Building a nanobody against a greasy helix and its neighboring loop

A protein surface that mixes an oily helix with an irregular loop sets a binder two problems at once. The helix offers nonpolar side chains that want to be covered by other nonpolar groups, but polar and charged residues sit among them. The loop offers exposed backbone, which wants hydrogen-bonding partners. The target here is a tail fiber assembly protein from Paraburkholderia, and the binder is a nanobody, a single antibody domain that makes contact mainly through three loops, CDR1 to CDR3. The structures and the outcomes below are all computed predictions; nothing was measured in a laboratory.

Target sequence: MSQKFAHLEAERIVIGFYDHDIHGVEGVPADAVEITDETHRELLDGQSAGKIMSVDEQGGAVLLDPPPPTDEQLAAGARSQRDALLFDTDWVTTRQSEVKPPPLSQAEYFAVLAYRQALRDVPQQAGFPQSINWPVAPEAVPVPHNKK
Starting nanobody: DVQLVESGGGLVQPGGSLRLSCAASGRTISDATMGWFRQAPGKEREFVVAIYPDGSTKDAVSLEGRFTISRDNAKNTVYLQINSLRPEDTAVYYCASIFLEHDDETPTLTPELYWGQGTLVTVSS

Residues are numbered sequentially along each chain. In the starting model, the nanobody's Thr33, Ala50, Ala96 and Ile98 lie against the target's Phe110, the center of the helical patch. Tyr52 and Lys58 in CDR2 cover target Leu113, and Asp54 hydrogen-bonds to target Gln117, although target Asp121 is a like charge nearby. In CDR3, Pro107 and Leu109 pair backbone to backbone with the target loop at Trp134 and Val136. Each mutant below is compared with the parent sequence, meaning the best design up to that point.

1. The first mutant carried p.Pro107Phe, in the part of CDR3 that runs along the target loop. It was a poorer predicted binder, so the parent sequence stayed. Phe107 kept the backbone hydrogen bond to target Trp134, and neighboring nanobody residues even gained contacts with target Pro135 and Ala107. The contacts therefore do not explain the loss.

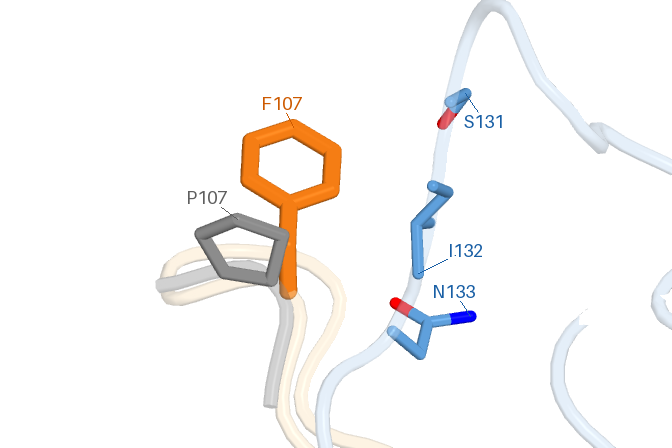
The p.Pro107Phe mutation, with the old side chain in gray, the new one in orange and target residues Ser131, Ile132 and Asn133 in blue. These views use one predicted model apiece and draw its polar contacts as dashes; the discussion ignores those that don't recur across predictions.

2. The next mutant combined p.Tyr52Arg and p.Ser56Ala in CDR2 with p.Ala96Leu and p.His102Ala in CDR3. Predicted affinity decreased sharply, and the parent was kept. Tyr52 had covered target Leu113 and Gln117, Ala96 had touched Phe110, and His102 had hydrogen-bonded to Asn133. The model of the mutant was too uncertain to show what replaced them. Swapping an aromatic ring for a charge beside Leu113 may have hurt, but the four changes cannot be separated.

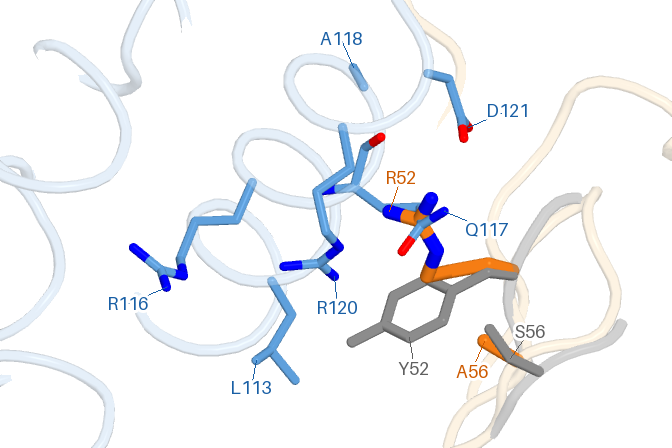
The p.Tyr52Arg and p.Ser56Ala mutations, with the mutant laid onto the earlier pose near target residues Leu113, Gln117 and Asp121.

3. This mutant joined p.Thr33Glu in CDR1, p.Tyr52Leu in CDR2, and p.Pro107Val and p.Leu109Phe in CDR3. The set was computed to be unfavorable, and the parent sequence did not change. The nanobody settled in a different pose: Glu33 hydrogen-bonded to target Gln106, and Leu52 moved onto that same residue. Positions 107 and 109 lost their steady contacts with the target loop, a likely cost of the new arrangement.

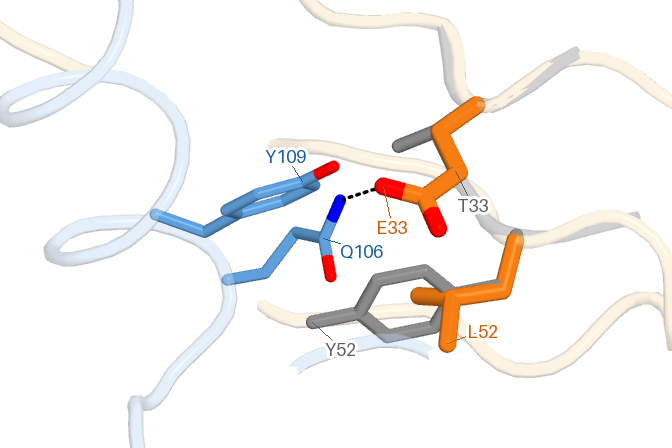
The p.Thr33Glu and p.Tyr52Leu mutations, with the old nanobody laid onto the new pose near target residues Gln106 and Tyr109.

4. Here p.Met34Val in CDR1 and p.Tyr52Thr in CDR2 were paired with p.Leu109Trp and p.Thr110Met in CDR3. The combination was predicted to impair binding severely, leaving the parent in place. Met34 and Thr110 had made only marginal contact, whereas Tyr52 and Leu109 had been substantial contributors. Thr52 is smaller and could cover less of target Leu113, which may be part of the problem, but no reliable model shows the new contacts.

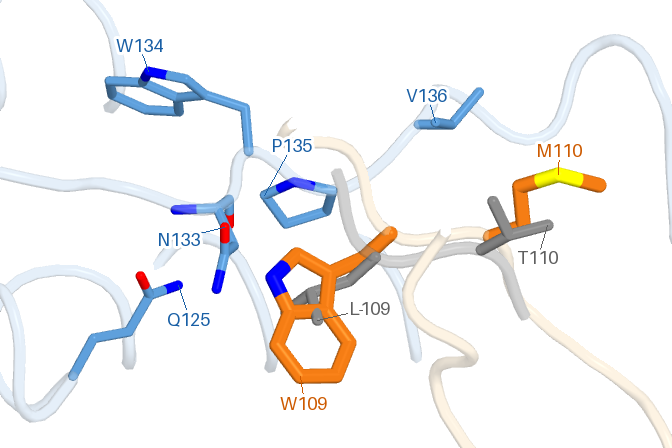
The p.Leu109Trp and p.Thr110Met mutations, near target residues Asn133, Trp134, Pro135 and Val136.

5. A single mutation, p.Tyr52Phe in CDR2, came next. This mutant was a better predicted binder and became the new parent sequence. Phe52 covered the same two target residues as Tyr52 had, Leu113 and Gln117. The change removes one hydroxyl group and keeps the ring, so a less polar surface against Leu113 is a plausible reason for the gain.

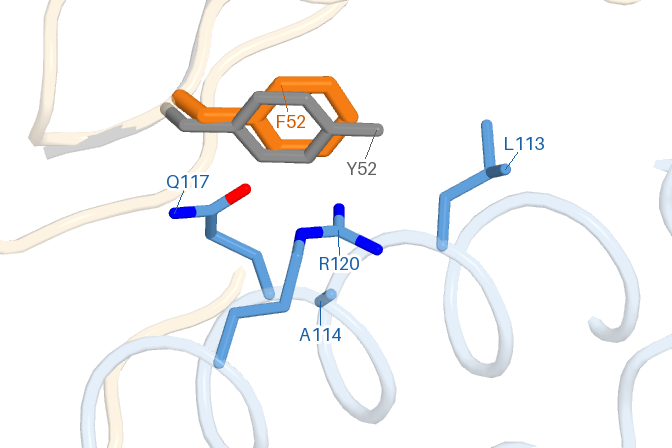
The p.Tyr52Phe mutation, near target residues Leu113, Ala114, Gln117 and Arg120.

6. Four mutations were then added to the Phe52 parent: p.Lys58Glu in CDR2, and p.Ile98Val, p.Pro107Gly and p.Pro111Trp in CDR3. Together they were predicted to destabilize the complex, and the parent was retained. Trp111 gained contact with target Ala111 and Pro138, but Glu58 had only a weak hold near Leu113, Val98 no longer reached Ala111, and Gly107 lost its backbone hydrogen bond to Trp134. The new tryptophan contacts apparently did not make up for these losses.

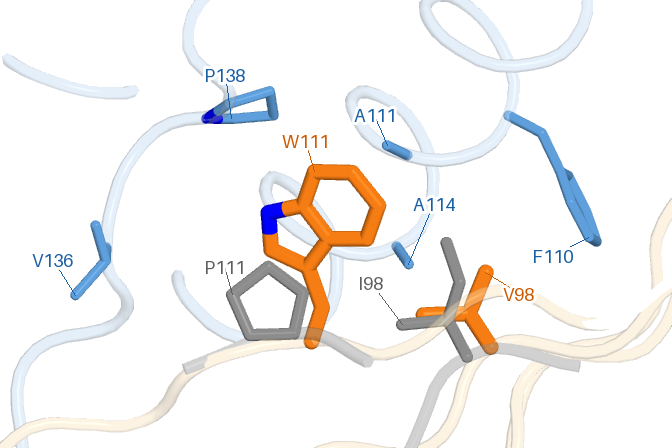
The p.Ile98Val and p.Pro111Trp mutations, near target residues Phe110, Ala111, Ala114 and Pro138.

7. This mutant changed p.Ala50Ser in CDR2 and p.Thr108Leu, p.Leu109Phe and p.Thr110Val in CDR3. It was a far poorer predicted binder, and the parent sequence stood. Yet the listed contacts survived: Ser50 still met target Phe110, Leu108 still met Val136, and Phe109 kept both its contact with Asn133 and its backbone hydrogen bonds. The contact pattern gives no explanation for so large a drop.

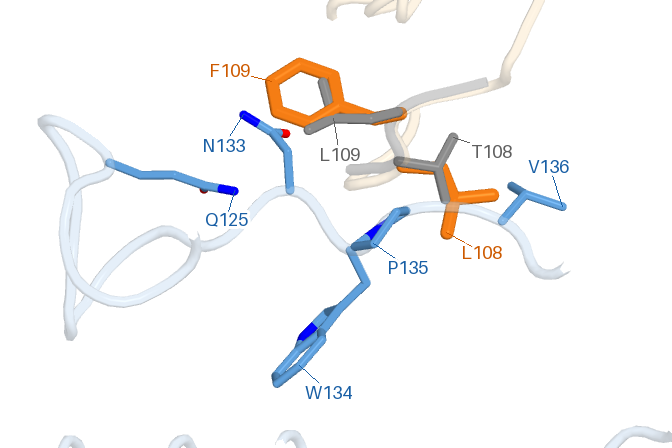
The p.Leu109Phe and p.Thr108Leu mutations, near target residues Asn133, Trp134, Pro135 and Val136.

8. Next came p.Thr33Pro in CDR1, p.Phe52Tyr in CDR2, which restored the starting residue, and p.Ser97Asp and p.Pro107Lys in CDR3. Predicted affinity fell steeply, so the parent was unchanged. Thr33 had lain against target Phe110 and Ala114, and Ser97 had sat at the edge of Phe110. An acidic Asp97 suits that nonpolar neighbor poorly, which may have contributed, but the mutant's pose was too unsure to test the idea.

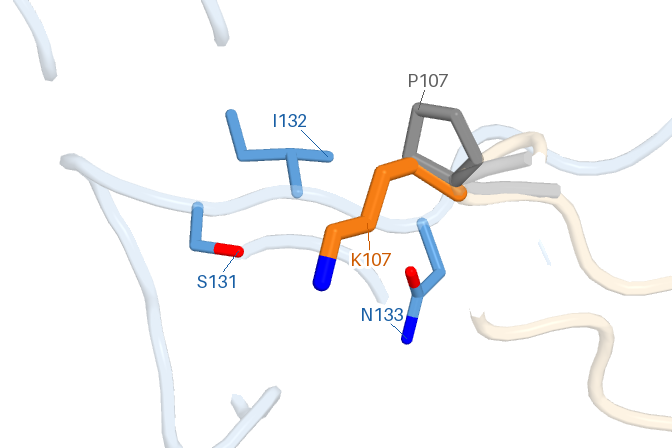
The p.Pro107Lys mutation, near target residues Ser131, Ile132 and Asn133.

9. The following mutant held p.Asp54Gly in CDR2 and p.Ala96Trp, p.Pro107Glu and p.Leu109Phe in CDR3. It was computed to be strongly unfavorable, and the parent remained. Asp54 had hydrogen-bonded to target Gln117, and glycine has no side chain with which to do so. Although the mutation also removed a like charge near Asp121, any benefit did not rescue the set. The pose was again unreliable.

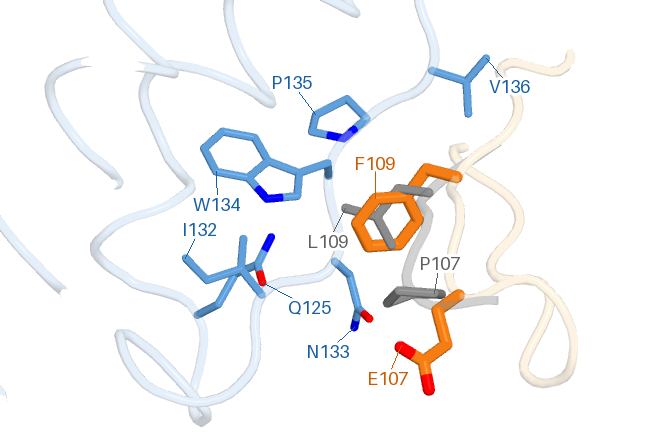
The p.Leu109Phe and p.Pro107Glu mutations, near target residues Ile132, Asn133, Trp134 and Val136.

10. On its own, p.Ala96Gly in CDR3 left predicted binding essentially unchanged, and the parent was kept. Gly96 made only slight contact with target Phe110, and nearby Ala50 lost its contact there too. Nanobody Trp115, meanwhile, gained contact with target Ala107. That gain may have offset the losses.

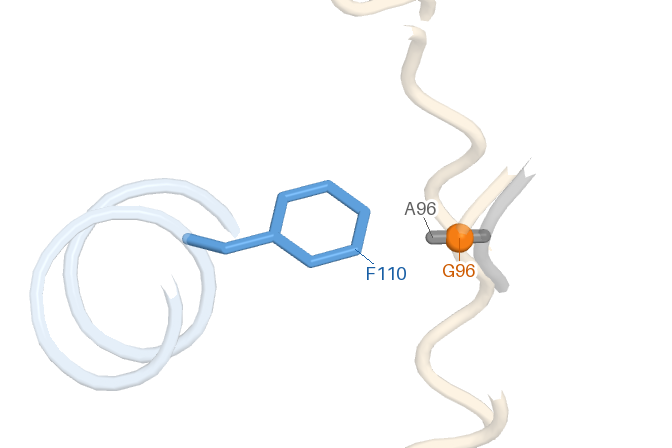
The p.Ala96Gly mutation, beside target residue Phe110.

11. Another single mutation, p.Leu109Pro, fell where CDR3 pairs with the target loop. It was predicted to impair binding badly, and the parent sequence was not replaced. Pro109 touched target Val136 but lost the contact with Asn133 and the backbone hydrogen bonds to Trp134 and Val136. The pose shifted, and His102 lost its hydrogen bond as well. Proline lacks the backbone N–H of other residues, so poorer pairing with the loop is a likely cause.

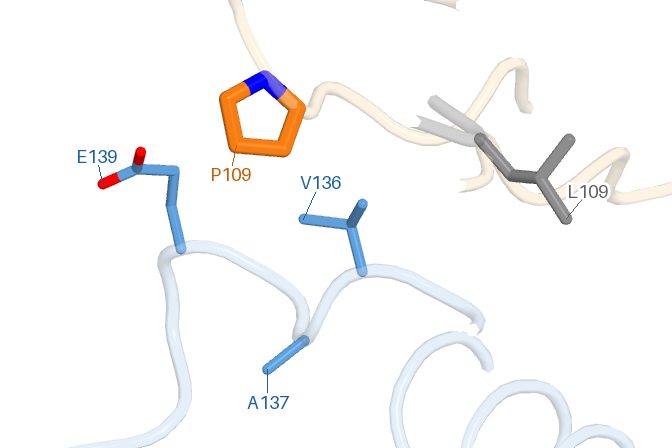
The p.Leu109Pro mutation, with the old nanobody laid onto the new pose near target residues Val136, Ala137 and Glu139.

12. This mutant combined p.Gly35Pro near CDR1 with p.Ala96Asp, p.Ser97Asn and p.Leu109Asp in CDR3. It was a much poorer predicted binder, and the parent carried on. The nanobody moved to a different pose, where Asp96 formed a salt bridge with target Arg95 and Pro35 met target Trp91. Asp109 had no steady contact. One new salt bridge evidently did not compensate for leaving the original site.

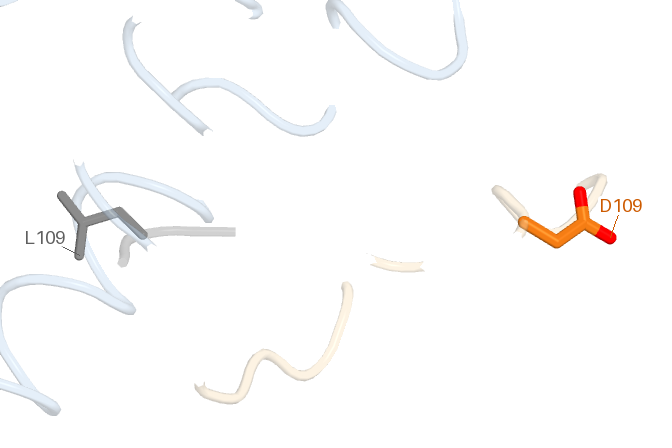
The p.Leu109Asp mutation, with the old nanobody laid onto the new pose and no target residue close enough to be drawn.

13. Four CDR3 mutations came together: p.Leu100Phe, p.His102Pro, p.Asp104Ser and p.Glu112Arg. The mutant was predicted to improve binding and became the new parent sequence. Leu100 had only grazed target Ala118, while Phe100 covered Ala114, Tyr115, Ala118 and Pro135. Pro102 gave up the hydrogen bond to Asn133, and positions 104 and 112 had no steady contact before or after. The larger aromatic side chain is a reasonable explanation, though the four changes were never tested apart.

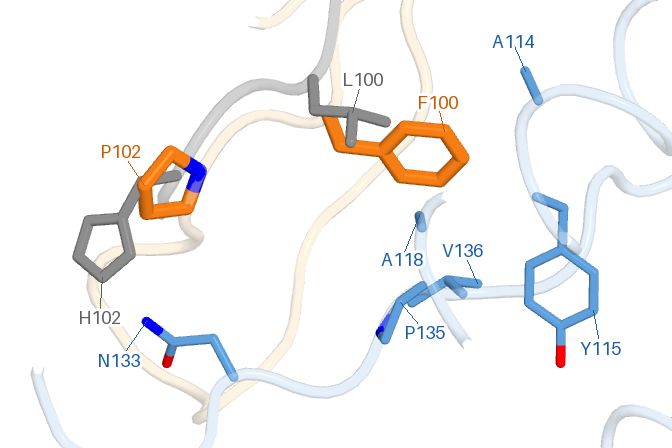
The p.Leu100Phe and p.His102Pro mutations, near target residues Ala114, Tyr115, Ala118, Asn133 and Pro135.

14. With that parent, p.Phe99Tyr, p.Glu105Ser, p.Pro107His and p.Pro111Leu were introduced in CDR3. Predicted affinity was about the same, so the parent was kept. Positions 99 and 105 stayed clear of the target, and His107 preserved the backbone hydrogen bond to Trp134. Leu111 gained contact with target Ala111, without a visible net benefit.

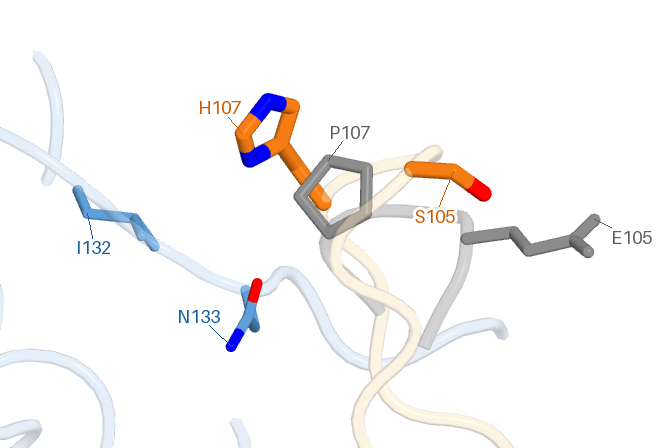
The p.Pro107His and p.Glu105Ser mutations, near target residues Ile132 and Asn133.

15. This mutant brought together p.Thr33Phe in CDR1, p.Phe52Arg in CDR2, and p.Pro111Glu and p.Leu113Met in CDR3. It was predicted to destabilize the complex greatly, and the parent sequence was retained. Phe52 had covered target Leu113, and nanobody Leu113 had met target Phe110. Placing a charged arginine against a nonpolar leucine is a plausible fault, but the uncertain pose leaves the shares of blame open.

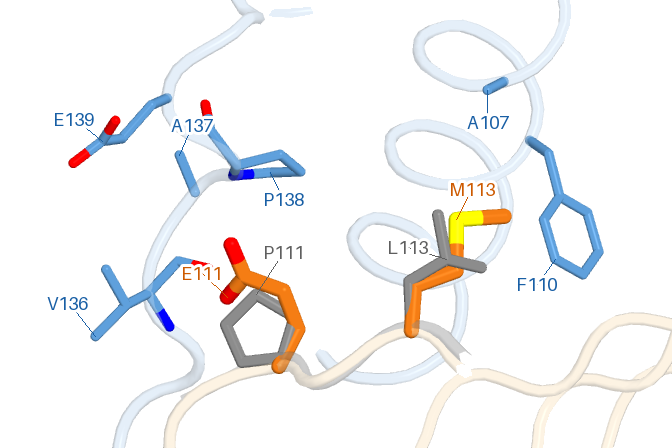
The p.Pro111Glu and p.Leu113Met mutations, with the mutant laid onto the earlier pose near target residues Ala107, Phe110, Val136 and Pro138.

The best design is therefore the mutant from paragraph 13, which carries p.Tyr52Phe, p.Leu100Phe, p.His102Pro, p.Asp104Ser and p.Glu112Arg relative to the start. It is a far better predicted binder than the starting nanobody.

Final nanobody: DVQLVESGGGLVQPGGSLRLSCAASGRTISDATMGWFRQAPGKEREFVVAIFPDGSTKDAVSLEGRFTISRDNAKNTVYLQINSLRPEDTAVYYCASIFFEPDSETPTLTPRLYWGQGTLVTVSS

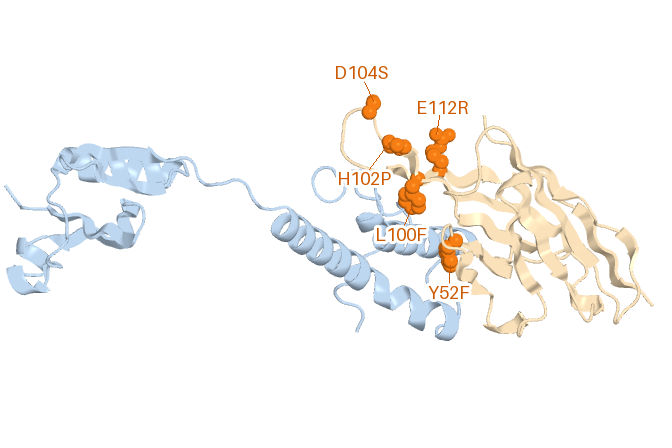
The whole final complex, with the target in pale blue, the nanobody in pale orange and the side chains that differ from the start as orange spheres.

For this target, the predictions favor a nonpolar surface over the helix and a well-paired backbone along the loop. Position 52 has the clearest lesson: phenylalanine beat tyrosine in a direct comparison, while arginine, leucine and threonine appeared only in losing groups. Position 100 seems to want a large aromatic side chain, though that rests on a grouped result. Around target Phe110, small or modest residues at 33, 50 and 96 fit the final model; glycine at 96 was tolerated, and bulkier or acidic replacements there came only in losing sets.

Position 109 is best left as leucine. Proline alone was costly, and phenylalanine, tryptophan and aspartate never appeared in a successful group. Position 107 is subtler, because phenylalanine hurt even with its hydrogen bond intact, whereas histidine was tolerated in a neutral group. Keeping Asp54 and Lys58 is the cautious choice, since their replacements were tested only in losing combinations. The predictions advise against putting charge at position 52 or disturbing the backbone at 109, and they also warn that preserved contacts alone do not guarantee a good result.